# Fitting a helical minibinder to a STAS domain

The binder in this story covered a patch of helices and loops on a STAS domain-containing protein from Streptacidiphilus. Exposed leucines and a phenylalanine made the patch partly greasy, with acidic residues in its loops and arginines on and beside its helices.

The target sequence: MESTVNTRVHEEKCRIVRPRGELDLANASAFGGSLGGLEAPGGVGAAGGPEPRLVGVEPPWDVPRVVVDLTEVTFMDLSPLRELRVALVRAEQHGGWVRLVHNHPGIDRLLHATRLAEVFPRYASLAAARAGEASRHRL

The starting binder, 71 residues long: SAEELDRALRIAIDLIVDGHDDAAQGIFEQVKRDPSITPAEFAQMKRDNTNYHVERLESVNARHKAARQAL

Co-folded model of the target and the binder:
């Protein structure tokens, strides 16, 4: 079998956010803040700086790509879903993405009930999320 | 009473759905601090109320599907 040379020295950068335990209203704000790091510290620290603009020049900031790994989340209520939607909107505005890794039937049910399963397709693993290979199976 | 705290949590979840997170958080903190429940009981009440709301959403989704199929 021919060996595939991995030349991804400059792999697409993504942030991995990995909450654990219960993800609910009590910690949804902190969770959203960890997703808000999508604007790199320089972006936040430049709050008084000029607004980014597309003028035929590459932006100086990284494209926001976030994997939210929910595999160690034992319970999730409705409150973190708003934070996920906000993060997705912001990432997509800059050509990025937010992808969810989860294998818990309760999380899958919640996303379907709220009609967010199409917005956040399920990724079965971190590797699948990095590759953009969403799972086709309902849990 | 436990019934009053449970009803308060249902109201808080409805507020989250309607985008009133600050008001919902205030209710959660009030219930969490109530001396009549333990942290474990609070966690279970949150789970039960979230499941209740999910069941409501599934019922609404089913009614909307039925309405879309009307002649």
């Amino acid at each position: 079998m021919e060996s595939t040379v991995n030349t991804r020295v400059h792999e697409e950068k993504c942030r991995i956010v990995r909450p654990r335990g219960e993800l609910d209203l009590a910690n949804a704000s902190a969770f959203g803040g960890s997703l808000g790091g999508l604007e790199a510290p320089g972006g936040v620290g430049a709050a008084g700086g000029p607004e980014p603009r597309l003028v035929g020049v590459e932006p100086p900031w990284d494209v926001p790509r976030v994997v939210v790994d929910l595999t160690e989340v034992t319970f999730m209520d409705l409150s973190p879903l708003r934070e996920l939607r906000v993060a997705l909107v912001r990432a997509e505005q800059h050509g990025g993405w937010v992808r969810l890794v989860h294998n818990h039937p309760g999380i899958d049910r919640l996303l379907h009930a709220t009609r967010l399963a199409e917005v956040f397709p399920r990724y079965a693993s971190l590797a699948a999320a990095r590759a953009g290979e969403a799972s086709r199976h309902r849990l | 009473s436990a019934e009053e705290l449970d009803r308060a949590l249902r109201i808080a979840i409805d507020l989250i759905v309607d985008g009133h997170d600050d008001a919902a958080q205030g209710i959660f903190e009030q219930v969490k601090r109530d001396p009549s429940i333990t942290p474990a009981e609070f966690a279970q009440m949150k789970r039960d109320n979230t499941n209740y709301h999910v069941e409501r959403l599934e019922s609404v989704n089913a009614r909307h599907k039925a309405a879309r199929q009307a002649l």

Every structure here was computed, and the effect of each swap was inferred from predictions rather than measured. A script chose the swaps, making each mutant from the running best, which at first was the starting binder.

## 1. D21M and T50K

Combining D21M in helix 1 with T50K in helix 2 gave a mutant predicted to bind much more weakly. D21 had formed a salt bridge with the target's R82, and T50 had rested against the target's F75. Methionine cannot pair with a charge, and lysine is far longer than threonine. The mutant could not be placed reliably on the target, and either swap could have been responsible.

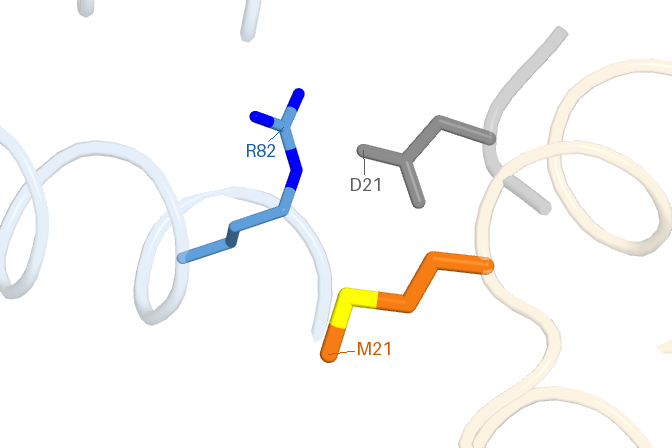
D21M overlaid on the starting pose near the target's R82, with the old side chain gray, the new one orange and target residues blue. In every panel, a dashed line is a polar contact in that particular model; the description keeps to bonds found in a majority of the models.

## 2. N61Q

N61Q, in helix 2, was predicted to weaken binding. The asparagine had hydrogen-bonded to the target's R115 and to the backbone of its A113. Glutamine kept the backbone bond but merely leaned against R115. It carries the same amide on a chain one carbon longer, which probably fitted this site less neatly.

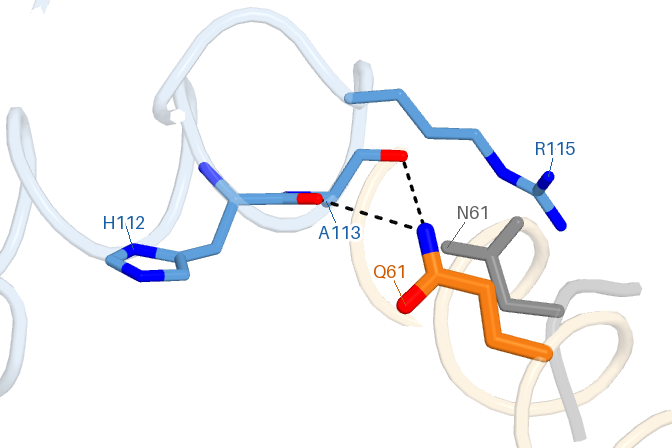
N61Q beside the target's H112, A113 and R115.

## 3. E55V and E58A

With E55V and E58A in helix 2, predicted binding fell sharply. E55 had only grazed the target's R109, whereas E58 had formed a salt bridge with it. The mutant had no dependable pose. Stripping negative charge from around an arginine is a plausible cause, though valine is also a poorer helix former, and the effects could not be separated.

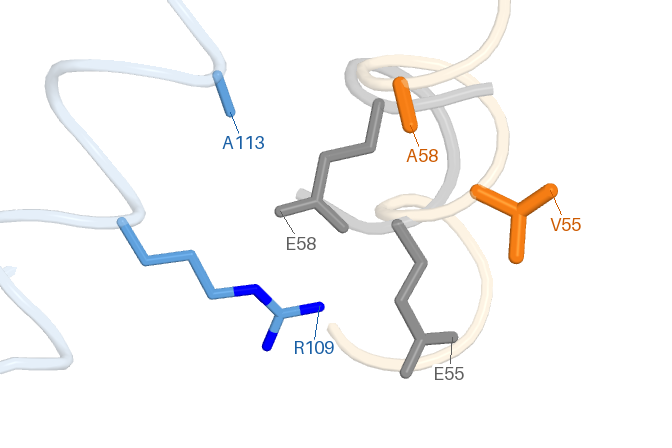
E55V and E58A overlaid on the starting pose, with the target's R109 and A113.

## 4. R47L and E58D

The mutant carrying R47L and E58D was also predicted to bind far more weakly. In helix 2, R47 had paired with the target's E22 and lain against its F75, while E58 had paired with its R109. Leucine removed the charge at one site and aspartate shortened the reach at the other. With the resulting pose uncertain, neither could be singled out.

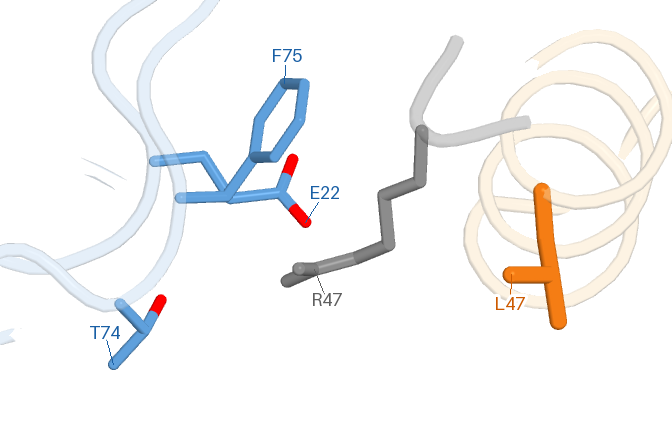
R47L overlaid on the starting pose near the target's E22, T74 and F75.

## 5. N61D

N61D alone brought a large drop in predicted binding, leaving no trustworthy pose. Aspartate might seem a natural partner for the target's R115, but N61 had also hydrogen-bonded to the backbone of the target's A113. An amide can donate a hydrogen bond to a backbone carbonyl, and a charged carboxylate cannot. That would explain why glutamine, which kept this bond, cost less.

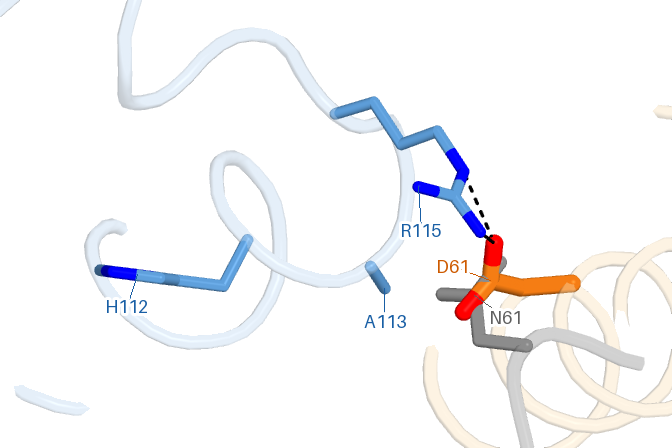
N61D with the target's H112, A113 and R115.

## 6. Q25E and R47Q

Q25E and R47Q together left predicted binding about the same. In helix 1, the binder's E25 sat against the target's L25 as glutamine had. In helix 2, Q47 gave up the salt bridge to the target's E22 but stayed on its F75, suggesting that this bridge was dispensable. The starting design remained the running best.

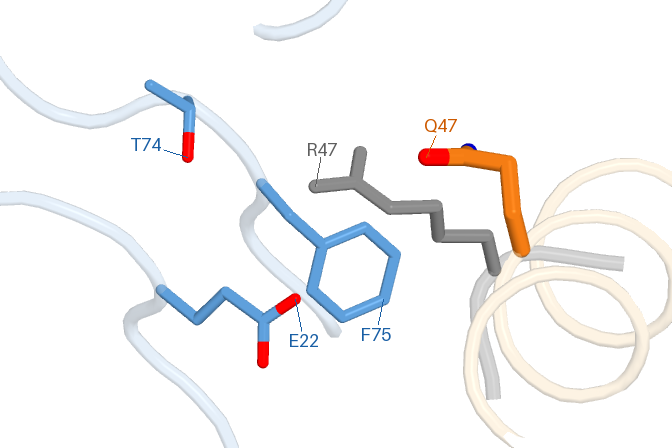
R47Q near the target's E22, T74 and F75.

## 7. E58T and R68N

Pairing E58T with R68N, both in helix 2, yielded a mutant predicted to bind more weakly. Threonine is too short and uncharged to reproduce the salt bridge from E58 to the target's R109, while R68 had made no lasting contact with the target. Position 58 was therefore the likelier culprit, although the mutant's pose was too uncertain to confirm it.

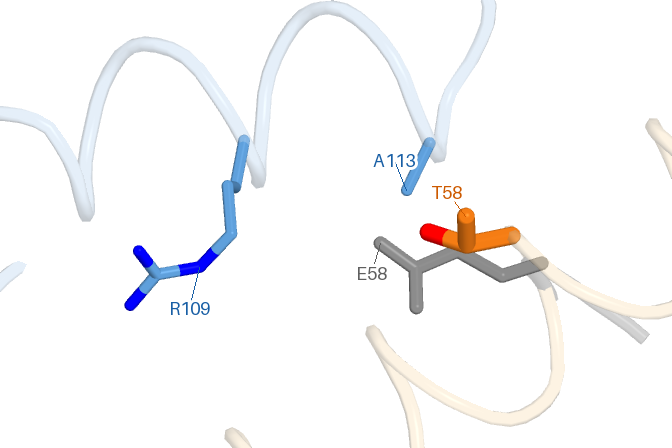
E58T next to the target's R109 and A113.

## 8. V54A

The single swap V54A was predicted to make binding much weaker. From the middle of helix 2, V54 had pressed against the target's R109, whose hydrocarbon stem offers a surface for nonpolar packing. With alanine, the binder no longer settled convincingly on the target. The smaller side chain probably left a gap there.

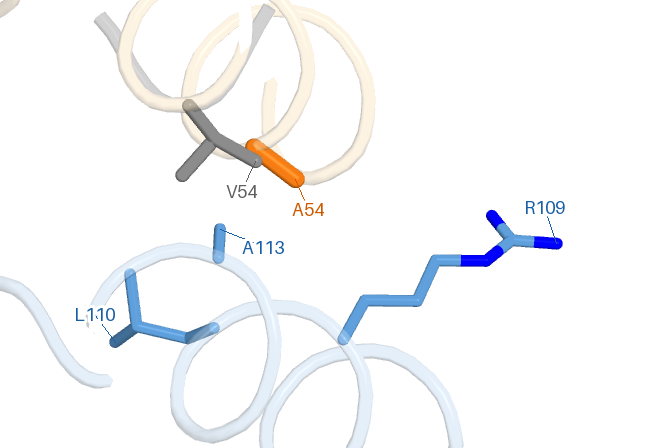
V54A among the target's R109, L110 and A113.

## 9. R68E

Reversing a charge with R68E made little difference to predicted binding. Near the end of helix 2, neither side chain held a consistent contact with the target. This indifference added to the suspicion that E58T had caused the loss in mutant 7.

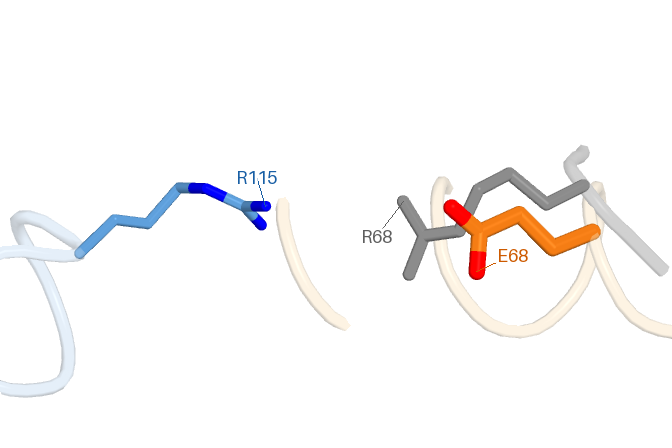
R68E and the target's R115.

## 10. R47L and T50G

Predicted binding was far weaker when R47L was joined by T50G. Both original residues had touched the target's F75, and R47 had also paired with its E22. Glycine removes the side chain and tends to loosen a helix, which may have undermined this stretch of helix 2. No reliable pose emerged, however, and leucine could have contributed too.

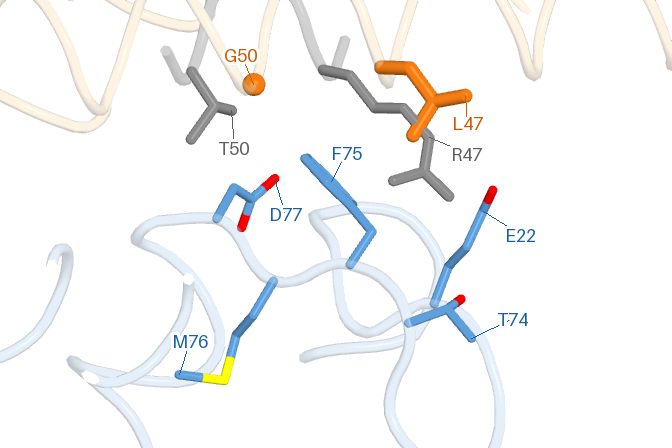
R47L and T50G with the target's E22, T74, F75, M76 and D77.

## 11. I16T and E41Q

I16T with E41Q was predicted to bind much more tightly, and this mutant became the running best. In helix 1, I16 had touched the target's L25, L78 and S79, and the smaller threonine kept L25 and S79. Position 41, in helix 2, had no regular contact with the target before or after.

Nearby, the binder's I13 now reached the target's D77 and L78, and the binder's A24 met the target's L25. The binder's Q25 left that leucine, and N61 lost its hydrogen bond to the target's R115. Less bulk at position 16 may have let helix 1 settle differently, but neither swap was tested alone.

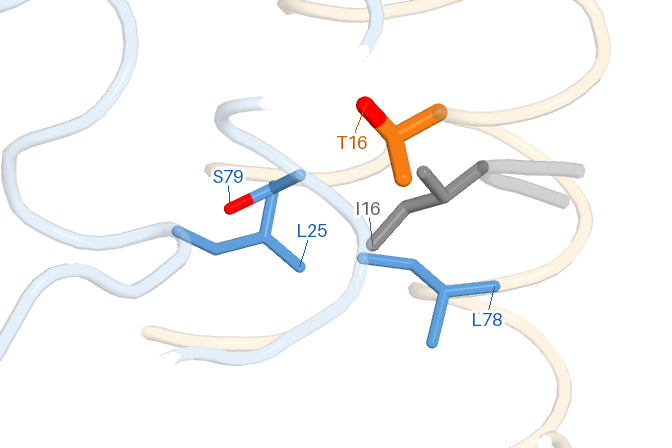
I16T beside the target's L25, L78 and S79.

## 12. E29Q

Made on the new running best, E29Q left predicted binding essentially unchanged. Both glutamate and glutamine only brushed the target's A26 from helix 1, so the charge at this edge of the interface seemed to matter little.

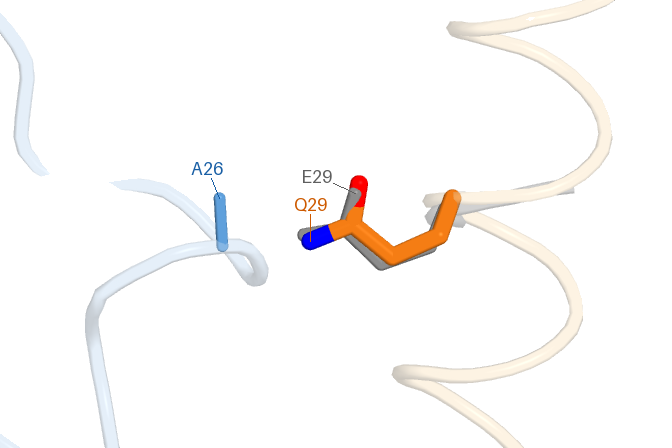
E29Q near the target's A26.

## 13. K46L and T50F

The helix 2 swaps K46L and T50F produced a steep fall in predicted binding. K46 had formed salt bridges with the target's E22 and D24, and both K46 and T50 had touched its F75. Leucine cannot complement that acidic loop, and a rigid phenyl ring may have been awkward to fit at position 50. The mutant lacked a credible pose, so the blame could not be divided.

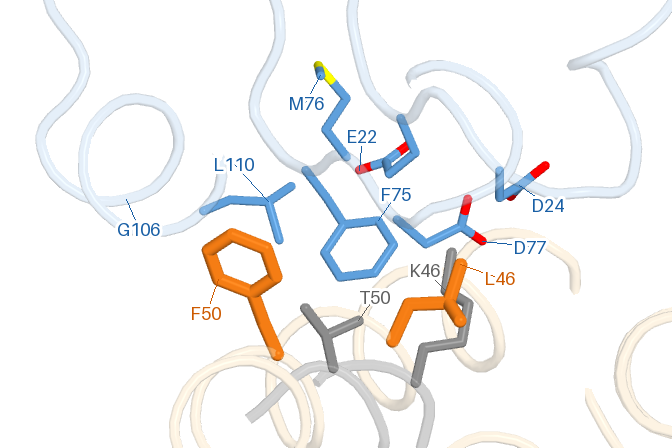
K46L and T50F with the target's E22, D24, F75, M76, D77, G106 and L110.

## 14. R47K

With R47K, the binder was predicted to bind about as tightly as before. In the running best, R47 lay against the target's F75 without a salt bridge to E22. Lysine made the same contact, presumably because its hydrocarbon stem served equally well.

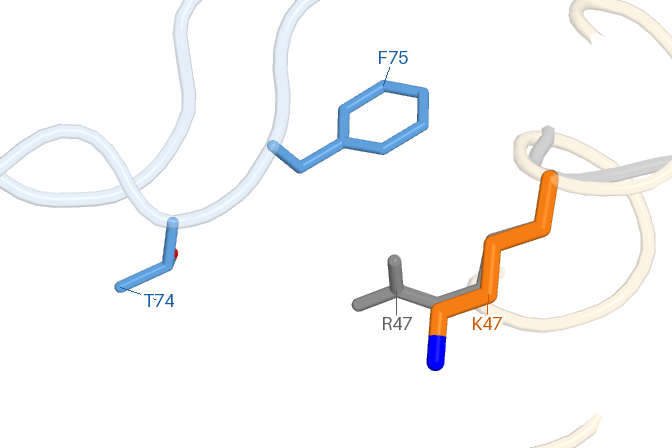
R47K beside the target's T74 and F75.

## 15. F28R

F28R was predicted to tighten binding and was carried forward as the running best, along with I16T and E41Q. In helix 1, the phenylalanine had covered the target's D24, L25 and A26, whereas arginine touched only A26. Farther along the helix, the binder's L9 gained the target's R115, and I13 moved from the target's D77 and L78 to its T114 and R115. The binder's T16 lost the target's L25.

A flexible, positive side chain may suit the neighborhood of the target's acidic D24 and D77, but R28 formed no salt bridge. The gain may instead have come from the rearranged contacts along helix 1.

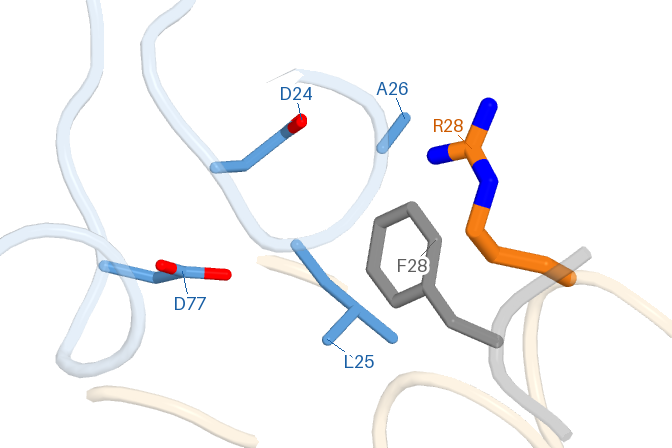
F28R with the target's D24, L25, A26 and D77.

## 16. L9Y and E58D

Together, L9Y and E58D had little effect on predicted binding. L9 had rested on the target's R115, which tyrosine only skimmed. Aspartate lost the salt bridge to the target's R109 and made just glancing contact with R109 and A113. The binder's I13 also left the target's T114, while its H64 gained a hydrogen bond to R115, perhaps compensating. E58D had been part of a large loss in mutant 4, so its cost evidently depended on context, or that loss came from R47L.

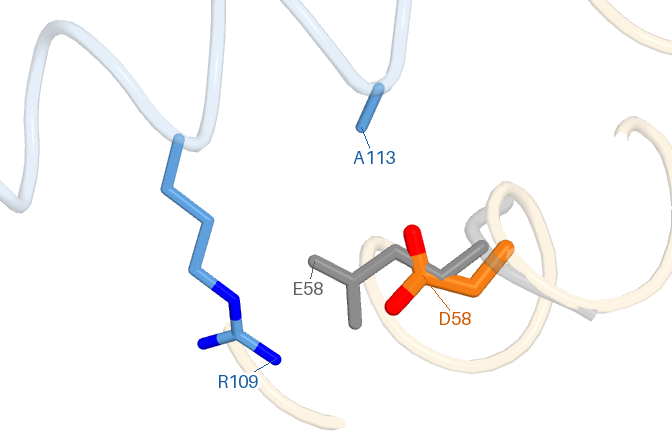
E58D near the target's R109 and A113.

## 17. H20M and T50R

Predicted binding held roughly level with H20M and T50R. In helix 1, H20 had touched the target's D77 and L78 and hydrogen-bonded to the L78 backbone. Methionine lost that bond but added contact with the target's S79. In helix 2, T50 had by now rested on the target's D77. Arginine also reached the target's F75 and L110 and hydrogen-bonded to its M76 backbone, while the binder's V54 gained the target's L78.

Gains and losses may have cancelled. Position 50 could clearly hold a large, positive residue here, so size or charge alone did not explain the earlier losses.

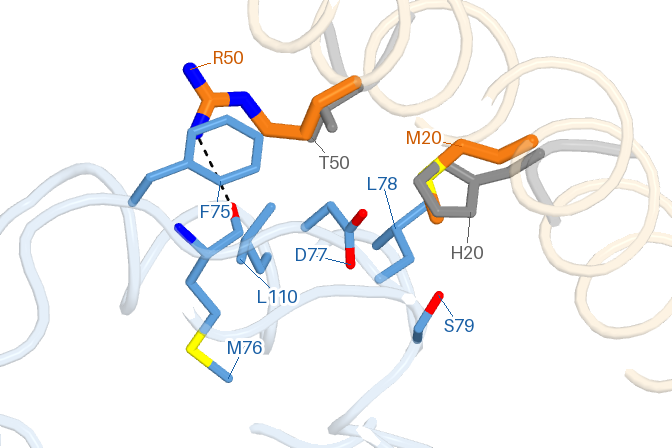
H20M and T50R among the target's F75, M76, D77, L78, S79 and L110.

## 18. R47N

Shortening the side chain with R47N brought no clear change in predicted binding. Asparagine still met the target's F75, as arginine, lysine and glutamine had. Neither length nor positive charge appeared essential at this helix 2 position.

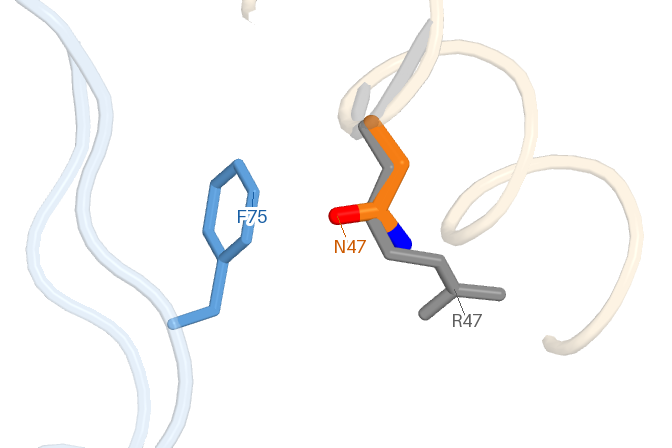
R47N and the target's F75.

## 19. L9R and D21N

The helix 1 swaps L9R and D21N gave a mutant predicted to bind about as well as the running best. R9 kept leucine's contact with the target's R115, though it brought like charges together. D21, by now touching the target's L25 and hydrogen-bonded to its S79, became an asparagine that simply rested on S79. The binder's N61 lost its hydrogen bond to R115, which had been present again in the running best. The contacts did not explain why these changes cost so little.

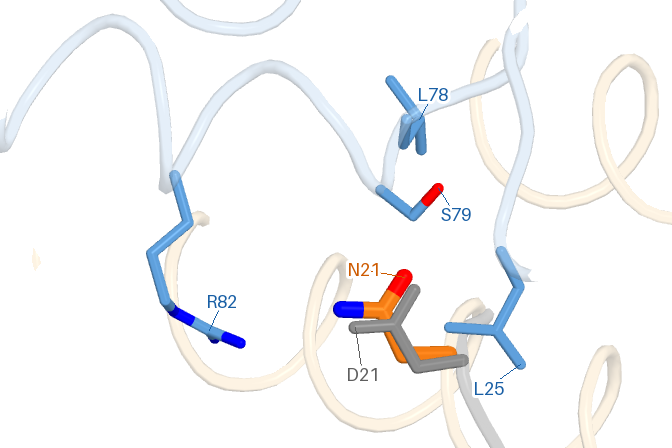
D21N with the target's L25, L78, S79 and R82.

## What this target wants from a binder

The overall best was mutant 15, carrying I16T, F28R and E41Q. It had a confidently modelled interface and was predicted to bind much more tightly than the starting design.

Its sequence: SAEELDRALRIAIDLTVDGHDDAAQGIREQVKRDPSITPAQFAQMKRDNTNYHVERLESVNARHKAARQAL

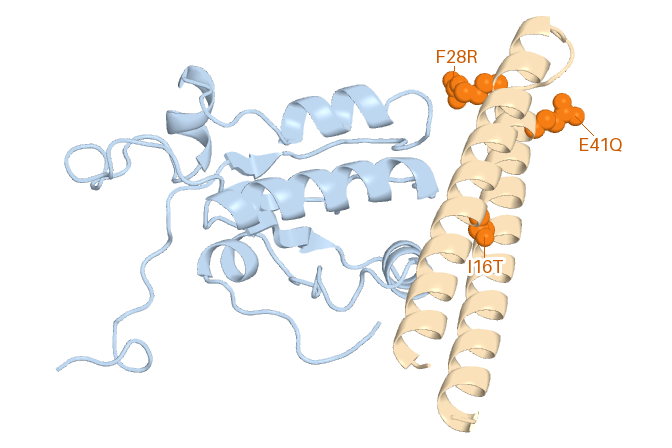
The final complex, with the target pale blue, the binder pale orange and the side chains that differ from the start as orange spheres.

On helix 2, the predictions favored valine over alanine at position 54, against the target's R109, and asparagine at 61, bonded to the target's A113 backbone. Each was supported by swaps made alone. Evidence from paired swaps favored keeping K46 facing the target's E22 and D24 and, less firmly, E58 facing its R109. The binder's L57 covered the target's L78 and A113 but was never varied.

On helix 1, they favored arginine over phenylalanine at 28, and threonine at 16 in combination with E41Q. The nonpolar binder residues L9, I13, V17 and A24 met the target's R115, T114, L78 and L25. The binder's D18 paired with the target's R82, while H20 and D21 hydrogen-bonded to the target's L78 backbone and S79, although mutants lacking either bond held level. Position 47 accepted several polar residues, and 29 and 68 tolerated changes in charge.

Above all, the predictions argued against shrinking V54 or replacing N61 with an acid or a longer amide. They also counselled caution with nonpolar residues at 21, 46 and 47, and with lysine, glycine or phenylalanine at 50, though these appeared only in pairs.